Mutating a minibinder against a Rhodococcus DUF1931 family protein

The target is a DUF1931 family protein from Rhodococcus, and the sequence used here may represent a single domain of it.

Target sequence: MSVMGEATFGHVFREVADIEVDRTDLPQCDAIVTDTLYRLLLTGQASAAIARRYIIEPEDLPITRGLREDIHTFTGLGHRIELERILTRLAVYPPLDRIPATETKAEFPDLVGGLTVALARTSAVVSPGVPRLAPGHWDALRSLVEIYL

The site is a mostly hydrophobic surface formed by helices and neighbouring loops, chiefly near the target's C-terminus. A 71-residue minibinder lies against it with two helices.

Starting binder sequence: MTPEERREQLRRDAIQTFAHDVRAYTAMLRYFLDEFARGNATPFTREMFRNVAAAFAQATPDFERAMARAS

Folding the sequences together gives this model.
Amino acid sequence: MSVMGEATFGHVFREVADIEVDRTDLPQCDAIVTDTLYRLLLTGQASAAIARRYIIEPEDLPITRGLREDIHTFTGLGHRIELERILTRLAVYPPLDRIPATETKAEFPDLVGGLTVALARTSAVVSPGVPRLAPGHWDALRSLVEIYL
Amino acid sequence: MTPEERREQLRRDAIQTFAHDVRAYTAMLRYFLDEFARGNATPFTREMFRNVAAAFAQATPDFERAMARAS
């Protein structure tokens, strides 16, 4: 089960990047987005530990200005992402040593949406005018996101 | 918001966009250059590198245009 539906995925890439994507691309996007969210949580866990807290608060997550802009873009598209789908996907990752606050979990839908916009925007930069992304594009996107997000 | 407050906001937005673009494109270009140094240059990755370079080159005139509009 992916963190977002095929329709939302397609709409984001079409609107942000003018790139067509379909159901067969969704696992790549889903993997990159959920890996990145988990990495933000690992960093947030470390921040909470430094602050001597067991609870990961929203301010513990290292949200860049670029990601905040991408979140804003996503919310303007009018889609909703279900928190339960995100929690189900995160359950396959190693357990955190700390617990995300209710308020922190409430941000997950926006974070997933923003990360998807970030991927679409990055794809438009590295492969402008390409009608569909090839596996090599997805491989590069995975590496690039790890470097700059 | 007063007209001057609006212009100040537009100038701040333009500066922040440009700073973000420089940071992002620099990171992307460094990634590809590192790949090339490792011997991982393909027509595919070379084309992506050229596209990032073109986007970076466009960032300066875009910034100058935004600042002119905000003056």

All structures and binding outcomes described here come from computation, not from measurement.

At the start, the binder's first helix places Tyr25, Met28, Tyr31 and Phe32 against a patch that includes target Val125, Leu144, Ile147 and Tyr148, while binder Gln16 reaches target Arg65. The second helix sets Phe44, Met48 and Asn51 along the target's stretch from Val126 to Ala140. Each variant is made from, and compared with, the working design, meaning the best design so far.

1. The mutation p.Tyr31Ala removes a first-helix ring that rests on target Ser143, Leu144 and Ile147. The modelled interface deteriorates, and the starting sequence remains the working design. The variant cannot be placed reliably on the target, so its contacts are unknown. Alanine's methyl group is probably too small to cover the surface that tyrosine buries.

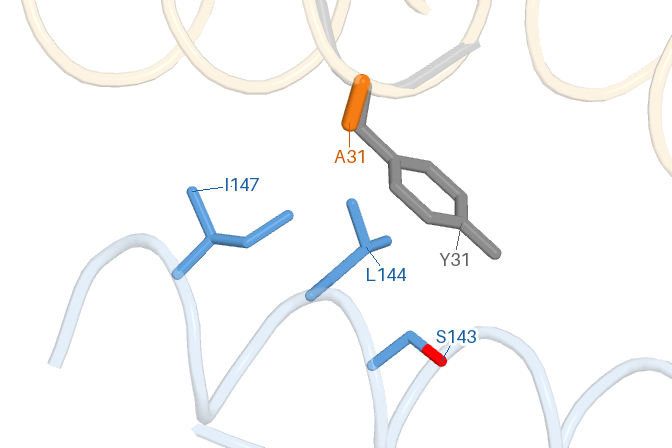
The p.Tyr31Ala variant laid onto the working design's pose, with the old side chain in gray, the new one in orange and target Ser143, Leu144 and Ile147 in blue. The close-ups each come from a single predicted structure, whose polar contacts are dashed; the discussion ignores those that don't recur across predictions.

2. This variant pairs p.Tyr25Phe with p.Met28His in the first helix, where Tyr25 touches target Val125 and Met28 lies against target Leu144 and Tyr148. The modelled interface deteriorates, and neither mutation is kept. No dependable binding arrangement emerges. A polar histidine may suit this hydrophobic patch poorly, but the loss of the tyrosine hydroxyl could also contribute.

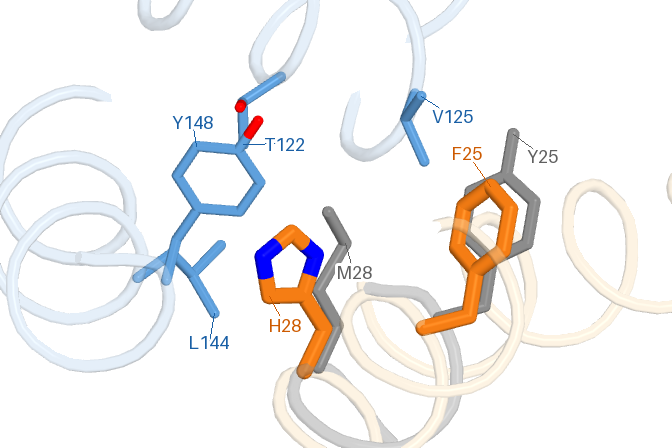
Mutations p.Tyr25Phe and p.Met28His beside target Thr122, Val125, Leu144 and Tyr148.

3. In the first helix, p.Gln16Glu replaces a glutamine joined to target Arg65 by a backbone hydrogen bond. The modelled interface improves, and the variant becomes the working design. Glu16 lies against Arg65 and forms a salt bridge with it, although binder Met48 loses contact with target His137. The likely benefit is a negative charge beside the positive arginine, added with almost no change in size.

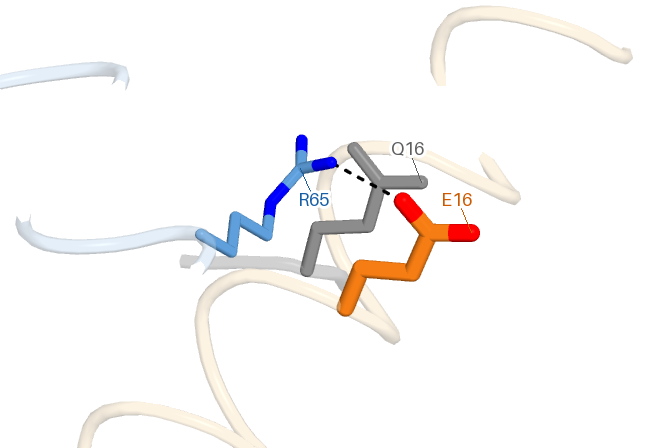
Mutation p.Gln16Glu next to target Arg65.

4. Binder His20, a turn further along, rests on target Gly66, and p.Thr-like shortening of its side chain is made by p.His20Thr. The modelled interface is essentially unchanged, so histidine stays. Threonine only grazes target Arg65 and Gly66, which suggests that the histidine's contact with Gly66 contributes little in this arrangement.

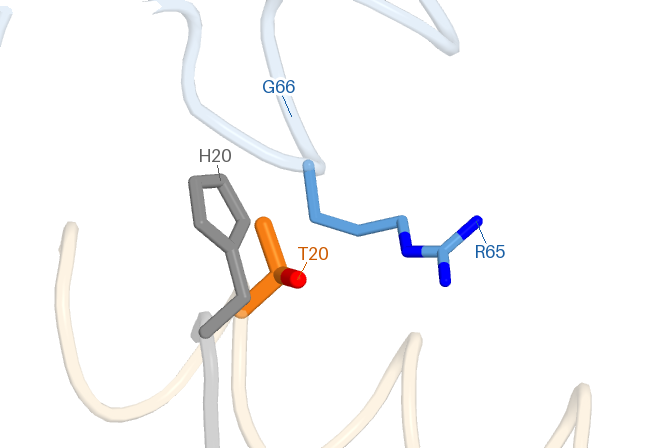
Mutation p.His20Thr near target Arg65 and Gly66.

5. With p.Ala27Gly, the first helix gives up a methyl group that lightly brushes target Ile147 and Tyr148. The modelled interface improves greatly, and Gly27 joins Glu16 in the working design. Glycine itself hardly meets Ile147, and the new contacts appear elsewhere. Binder His20 leaves target Gly66 to lie against Tyr148 and hydrogen-bond to its backbone, while binder Arg23 bonds to the backbone of target Ile147. Glycine usually costs a helix some stability, but here it may let the helix settle closer to the target.

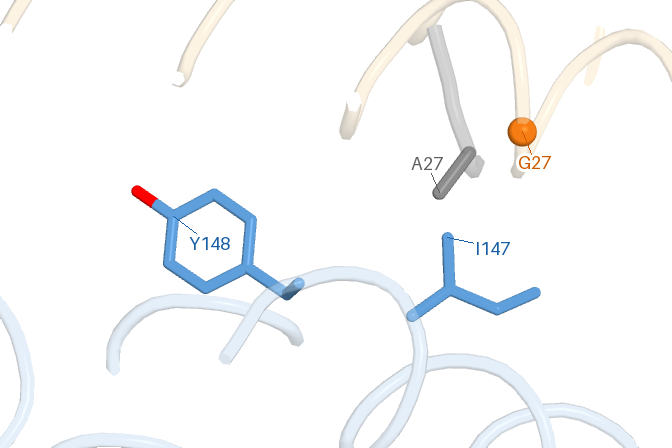
Mutation p.Ala27Gly opposite target Ile147 and Tyr148.

6. The mutations p.Glu16Lys and p.His20Arg put positive side chains where glutamate pairs with target Arg65 and histidine engages target Tyr148. Together they make the modelled interface deteriorate sharply, and both are set aside. Lys16 finds no lasting partner. Arg20 touches target Gly66 and forms salt bridges with Glu69 and Asp70, but sits near the target's positive Arg121. Binder Arg23 also loses its hydrogen bonds to the backbone of target Ile147 and Leu149. The new salt bridges apparently cannot offset the lost contacts and possible repulsion, though each mutation's share is unknown.

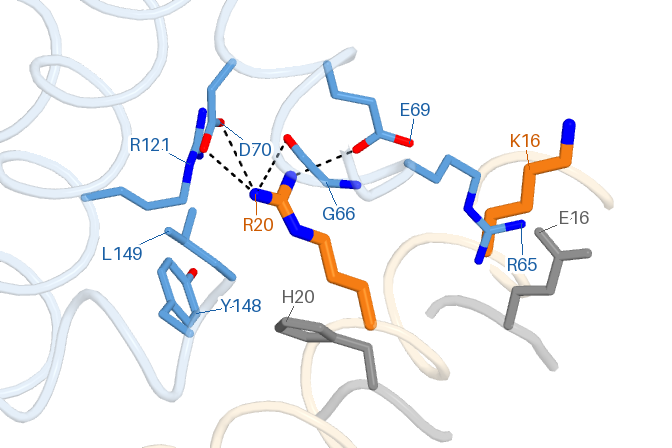
Mutations p.Glu16Lys and p.His20Arg among target Arg65, Gly66, Glu69, Asp70, Arg121, Tyr148 and Leu149.

7. Both helices change with p.Phe32His and p.Asn51Tyr. Phe32 contacts target Leu144, while Asn51 fits against target Val126 and Pro128 and hydrogen-bonds to the Val126 backbone. The modelled interface deteriorates badly, leaving the working design as it is. The binder's position becomes uncertain. A more polar ring at 32 could weaken hydrophobic packing, and a bulky tyrosine at 51 is unlikely to reproduce the amide's bond; either or both may be responsible.

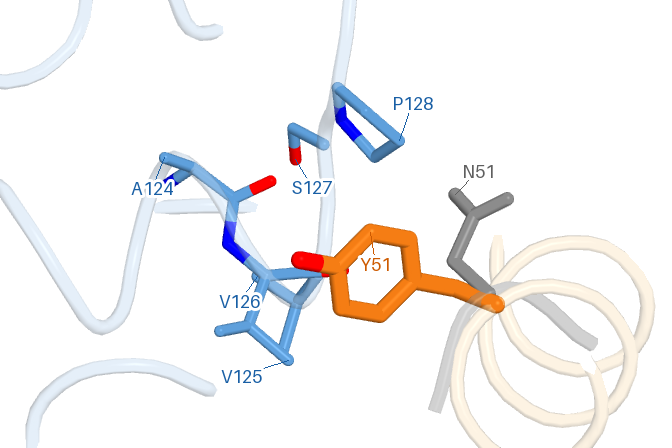
Mutation p.Asn51Tyr, with the variant laid onto the working design's pose, beside target Ala124, Val125, Val126, Ser127 and Pro128.

8. The mutation p.Gly27Phe installs a large ring where glycine just skims target Ile147. A steep deterioration of the modelled interface follows, and Gly27 is retained. The ring does pack against target Ile147 and Tyr148, but binder His20 loses its hold on Tyr148 and binder Arg23 its bond to Ile147. Since glycine also outperforms alanine, a side chain here probably acts as a wedge that keeps neighbouring residues from their partners.

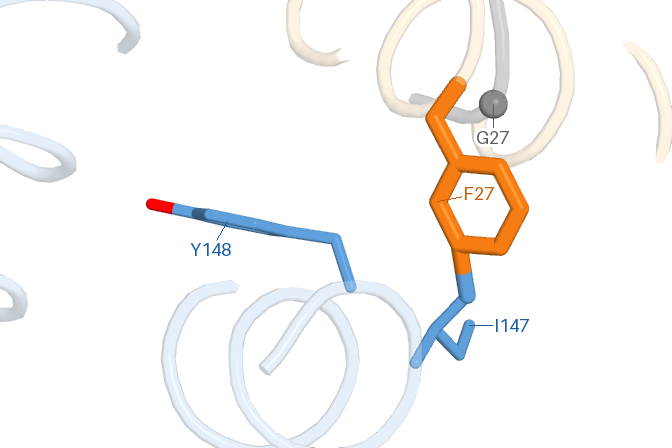
Mutation p.Gly27Phe with target Ile147 and Tyr148.

9. Next, p.Thr17Tyr accompanies p.Phe32Met in the first helix. Thr17 has no consistent contact with the target, whereas Phe32 leans on target Leu144. The modelled interface deteriorates markedly, and neither change is carried forward. The predicted placement is too uncertain to give contacts. Flexible methionine may be a poor substitute for a flat, rigid ring, but the added bulk at 17 cannot be ruled out.

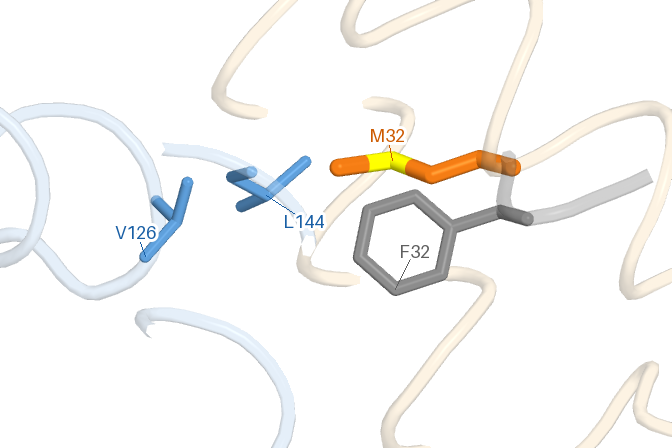
Mutation p.Phe32Met near target Val126 and Leu144.

10. In p.Tyr31Ile, a branched aliphatic side chain replaces the ring lying over target Ser143, Leu144 and Ile147. The modelled interface deteriorates severely, so Tyr31 stays. Isoleucine touches the same residues, yet the hydrogen bonds from binder His20 and Arg23 to the target's C-terminal backbone disappear. Taken with the alanine result, this suggests that tyrosine's size and shape help seat the whole helix.

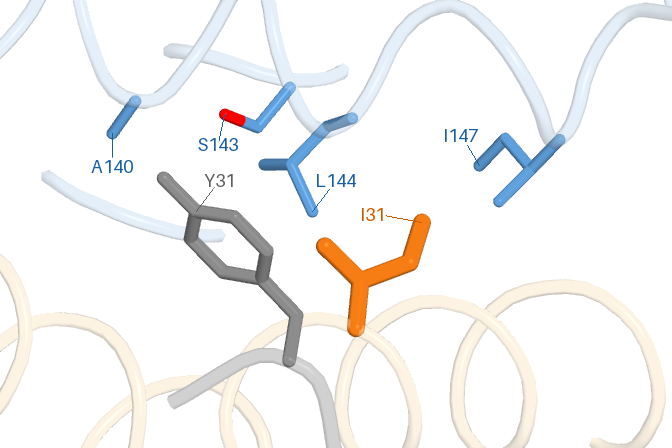
Mutation p.Tyr31Ile facing target Ala140, Ser143, Leu144 and Ile147.

11. On the second helix, p.Thr45Tyr enlarges a residue that has no regular contact with the target. The modelled interface holds about level, and the working design keeps threonine. Tyrosine reaches target Ala140, but this added contact seems to bring little on its own.

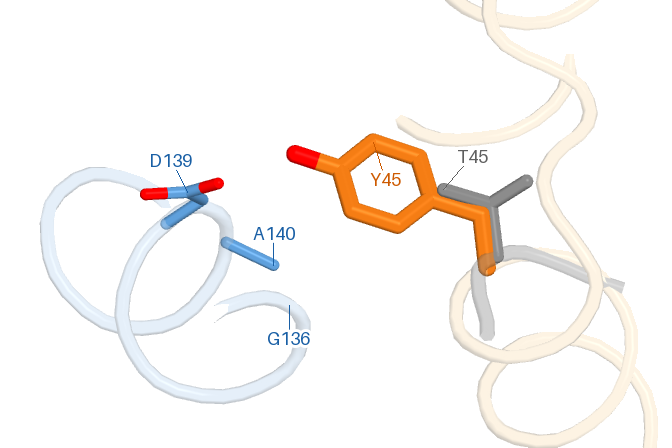
Mutation p.Thr45Tyr alongside target Gly136, Asp139 and Ala140.

12. The second-helix mutations p.Phe44Met and p.Met48Gln come together. Phe44 covers target Ala134, Gly136 and His137, and Met48 spans target Val126, His137 and Ala140. With this pair the modelled interface deteriorates greatly, and both are dropped. Met44 retains only His137, and Gln48 only Val126. Binder His20 shifts from target Tyr148 back to Gly66, and binder Arg23 loses its bond to target Ile147. Reduced hydrophobic coverage may unsettle both helices, although the effects of the mutations cannot be separated.

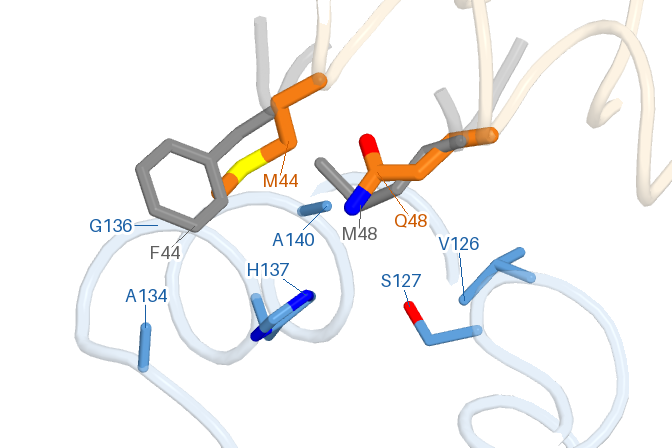
Mutations p.Phe44Met and p.Met48Gln with target Val126, Ser127, Ala134, Gly136, His137 and Ala140.

13. Alone, p.Met48Leu exchanges one hydrophobic side chain for another at the position bridging target Val126, His137 and Ala140. The modelled interface deteriorates sharply, and methionine remains. Leucine reaches only Val126, while binder His20 stops packing against target Tyr148 and binder Arg23 loses its bonds to the target backbone. Both leucine and glutamine leave part of this surface uncovered, so the position probably needs methionine's combination of length, flexibility and nonpolar character.

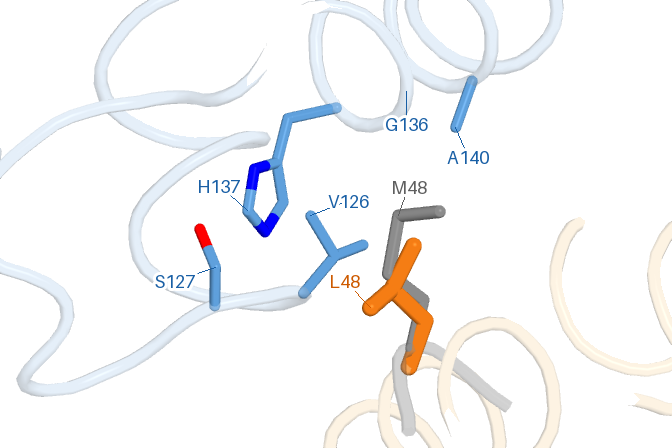
Mutation p.Met48Leu amid target Val126, Ser127, Gly136, His137 and Ala140.

14. The mutation p.His20Met removes the ring that lies against target Tyr148 and hydrogen-bonds to its backbone. The result is a large deterioration of the modelled interface, so His20 is kept. Methionine, whose side chain cannot donate that bond, contacts target Arg65 instead, and binder Arg23 lets go of target Ile147 and Leu149. Threonine is tolerated in variant 4, but histidine there has no Tyr148 contact to lose. Its importance likely depends on the arrangement that comes with Gly27.

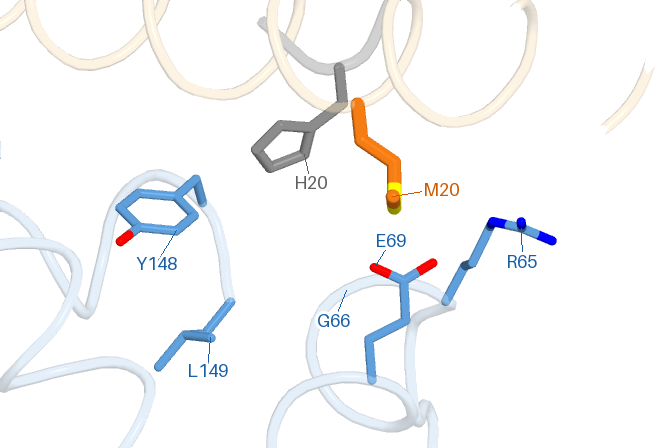
Mutation p.His20Met with target Arg65, Gly66, Glu69, Tyr148 and Leu149.

15. Binder Phe32, which sits against target Leu144, becomes smaller and aliphatic through p.Phe32Leu. The modelled interface deteriorates strongly, and phenylalanine stays. As in the variants carrying histidine or methionine here, no trustworthy placement is found. This time the position changes alone, which suggests that the ring's size or flat shape matters beyond simple hydrophobicity.

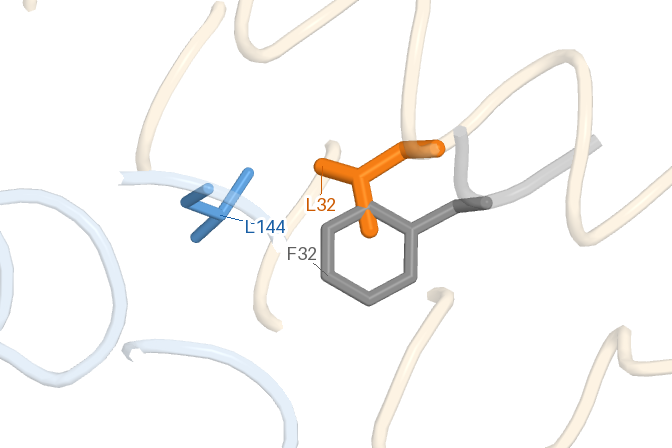
Mutation p.Phe32Leu beside target Leu144.

16. This variant combines p.Phe44Leu with p.Thr45Tyr. Phe44 lies over target Ala134, Gly136 and His137, while Thr45 lacks a steady partner. The modelled interface improves, and both mutations enter the working design. Leu44 keeps Gly136 and His137, and both Tyr45 and binder Phe32 now touch target Ala140. Because p.Thr45Tyr alone makes little difference, the gain appears to need Leu44, either by itself or in cooperation with the tyrosine. The smaller leucine may leave room for a closer fit around Ala140.

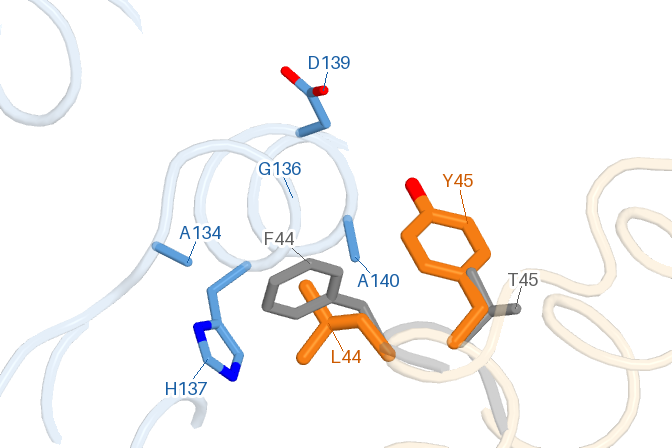
Mutations p.Phe44Leu and p.Thr45Tyr near target Ala134, Gly136, His137, Asp139 and Ala140.

17. Back on the first helix, p.Ala24Ile enlarges a small residue in contact with target Tyr148. The modelled interface deteriorates, so alanine is retained. Isoleucine touches target Ile147 as well as Tyr148, binder Phe32 gains target Val126, and binder Tyr45 hydrogen-bonds to the backbone of target Ala140. However, binder His20 and Tyr25 both lose Tyr148. The extra bulk probably displaces contacts that are worth more than those it adds.

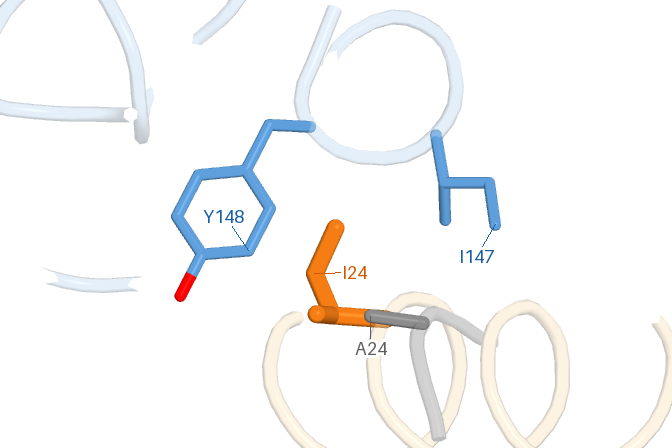
Mutation p.Ala24Ile opposite target Ile147 and Tyr148.

18. The mutation p.Glu47Gln removes the charge from a second-helix residue with no persistent target contact. The modelled interface stays much the same, and the working design keeps Glu47. Glutamine does not engage the target either, so this charge seems to matter little to predicted binding.

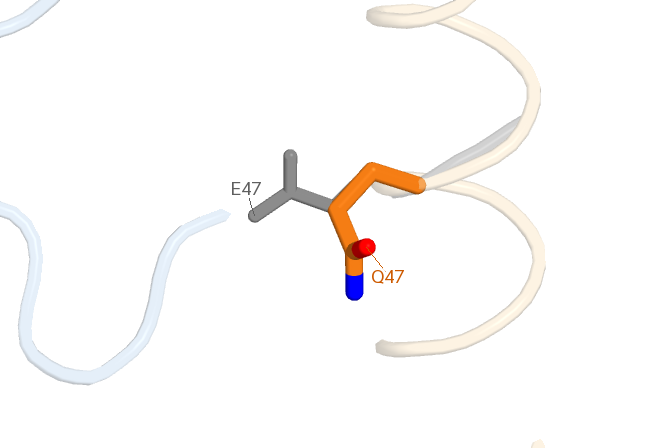
Mutation p.Glu47Gln, with no target residue near enough to be drawn.

The best design overall is variant 16, which carries p.Gln16Glu, p.Ala27Gly, p.Phe44Leu and p.Thr45Tyr. Its modelled interface is greatly improved over the start and is predicted with confidence.

Final binder sequence: MTPEERREQLRRDAIETFAHDVRAYTGMLRYFLDEFARGNATPLYREMFRNVAAAFAQATPDFERAMARAS

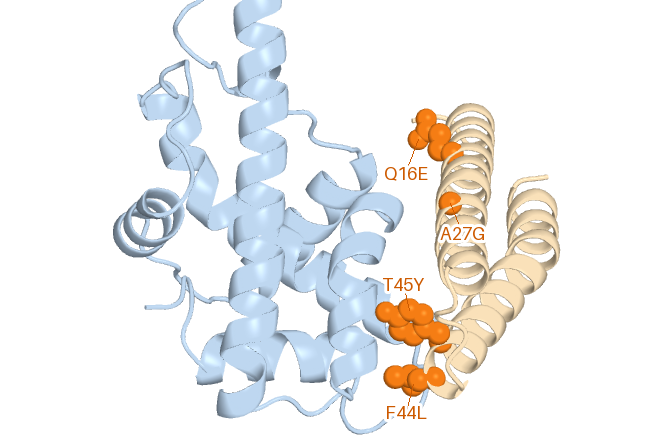
The whole final complex, with the target in pale blue, the binder in pale orange and the side chains that differ from the start as orange spheres.

Against this target, the predictions favor a hydrophobic centre with particular shapes. Binder Tyr31 and Phe32 lay aromatic rings over target Ala140 and Leu144, Met28 covers target Leu144 and Ile147, and Tyr25 meets target Val125 and Tyr148. Beside them, glycine at 27 and alanine at 24 appear to leave room for binder His20 and Arg23 to hydrogen-bond to the target backbone from Ile147 to Leu149. A negative side chain at binder position 16 complements target Arg65.

On the second helix, the predictions favor a long, flexible methionine at 48 across target Val126, His137 and Ala140, together with leucine at 44 paired with tyrosine at 45. Binder Asn51 supplies a hydrogen bond to the target's Val126 backbone, though like Tyr25 and Met28 it is never varied alone. The predictions disfavor bulk at binder positions 24 and 27, aliphatic replacements for the rings at 31 and 32, a shorter branched residue at 48, methionine at 20, and positive charges placed together at 16 and 20.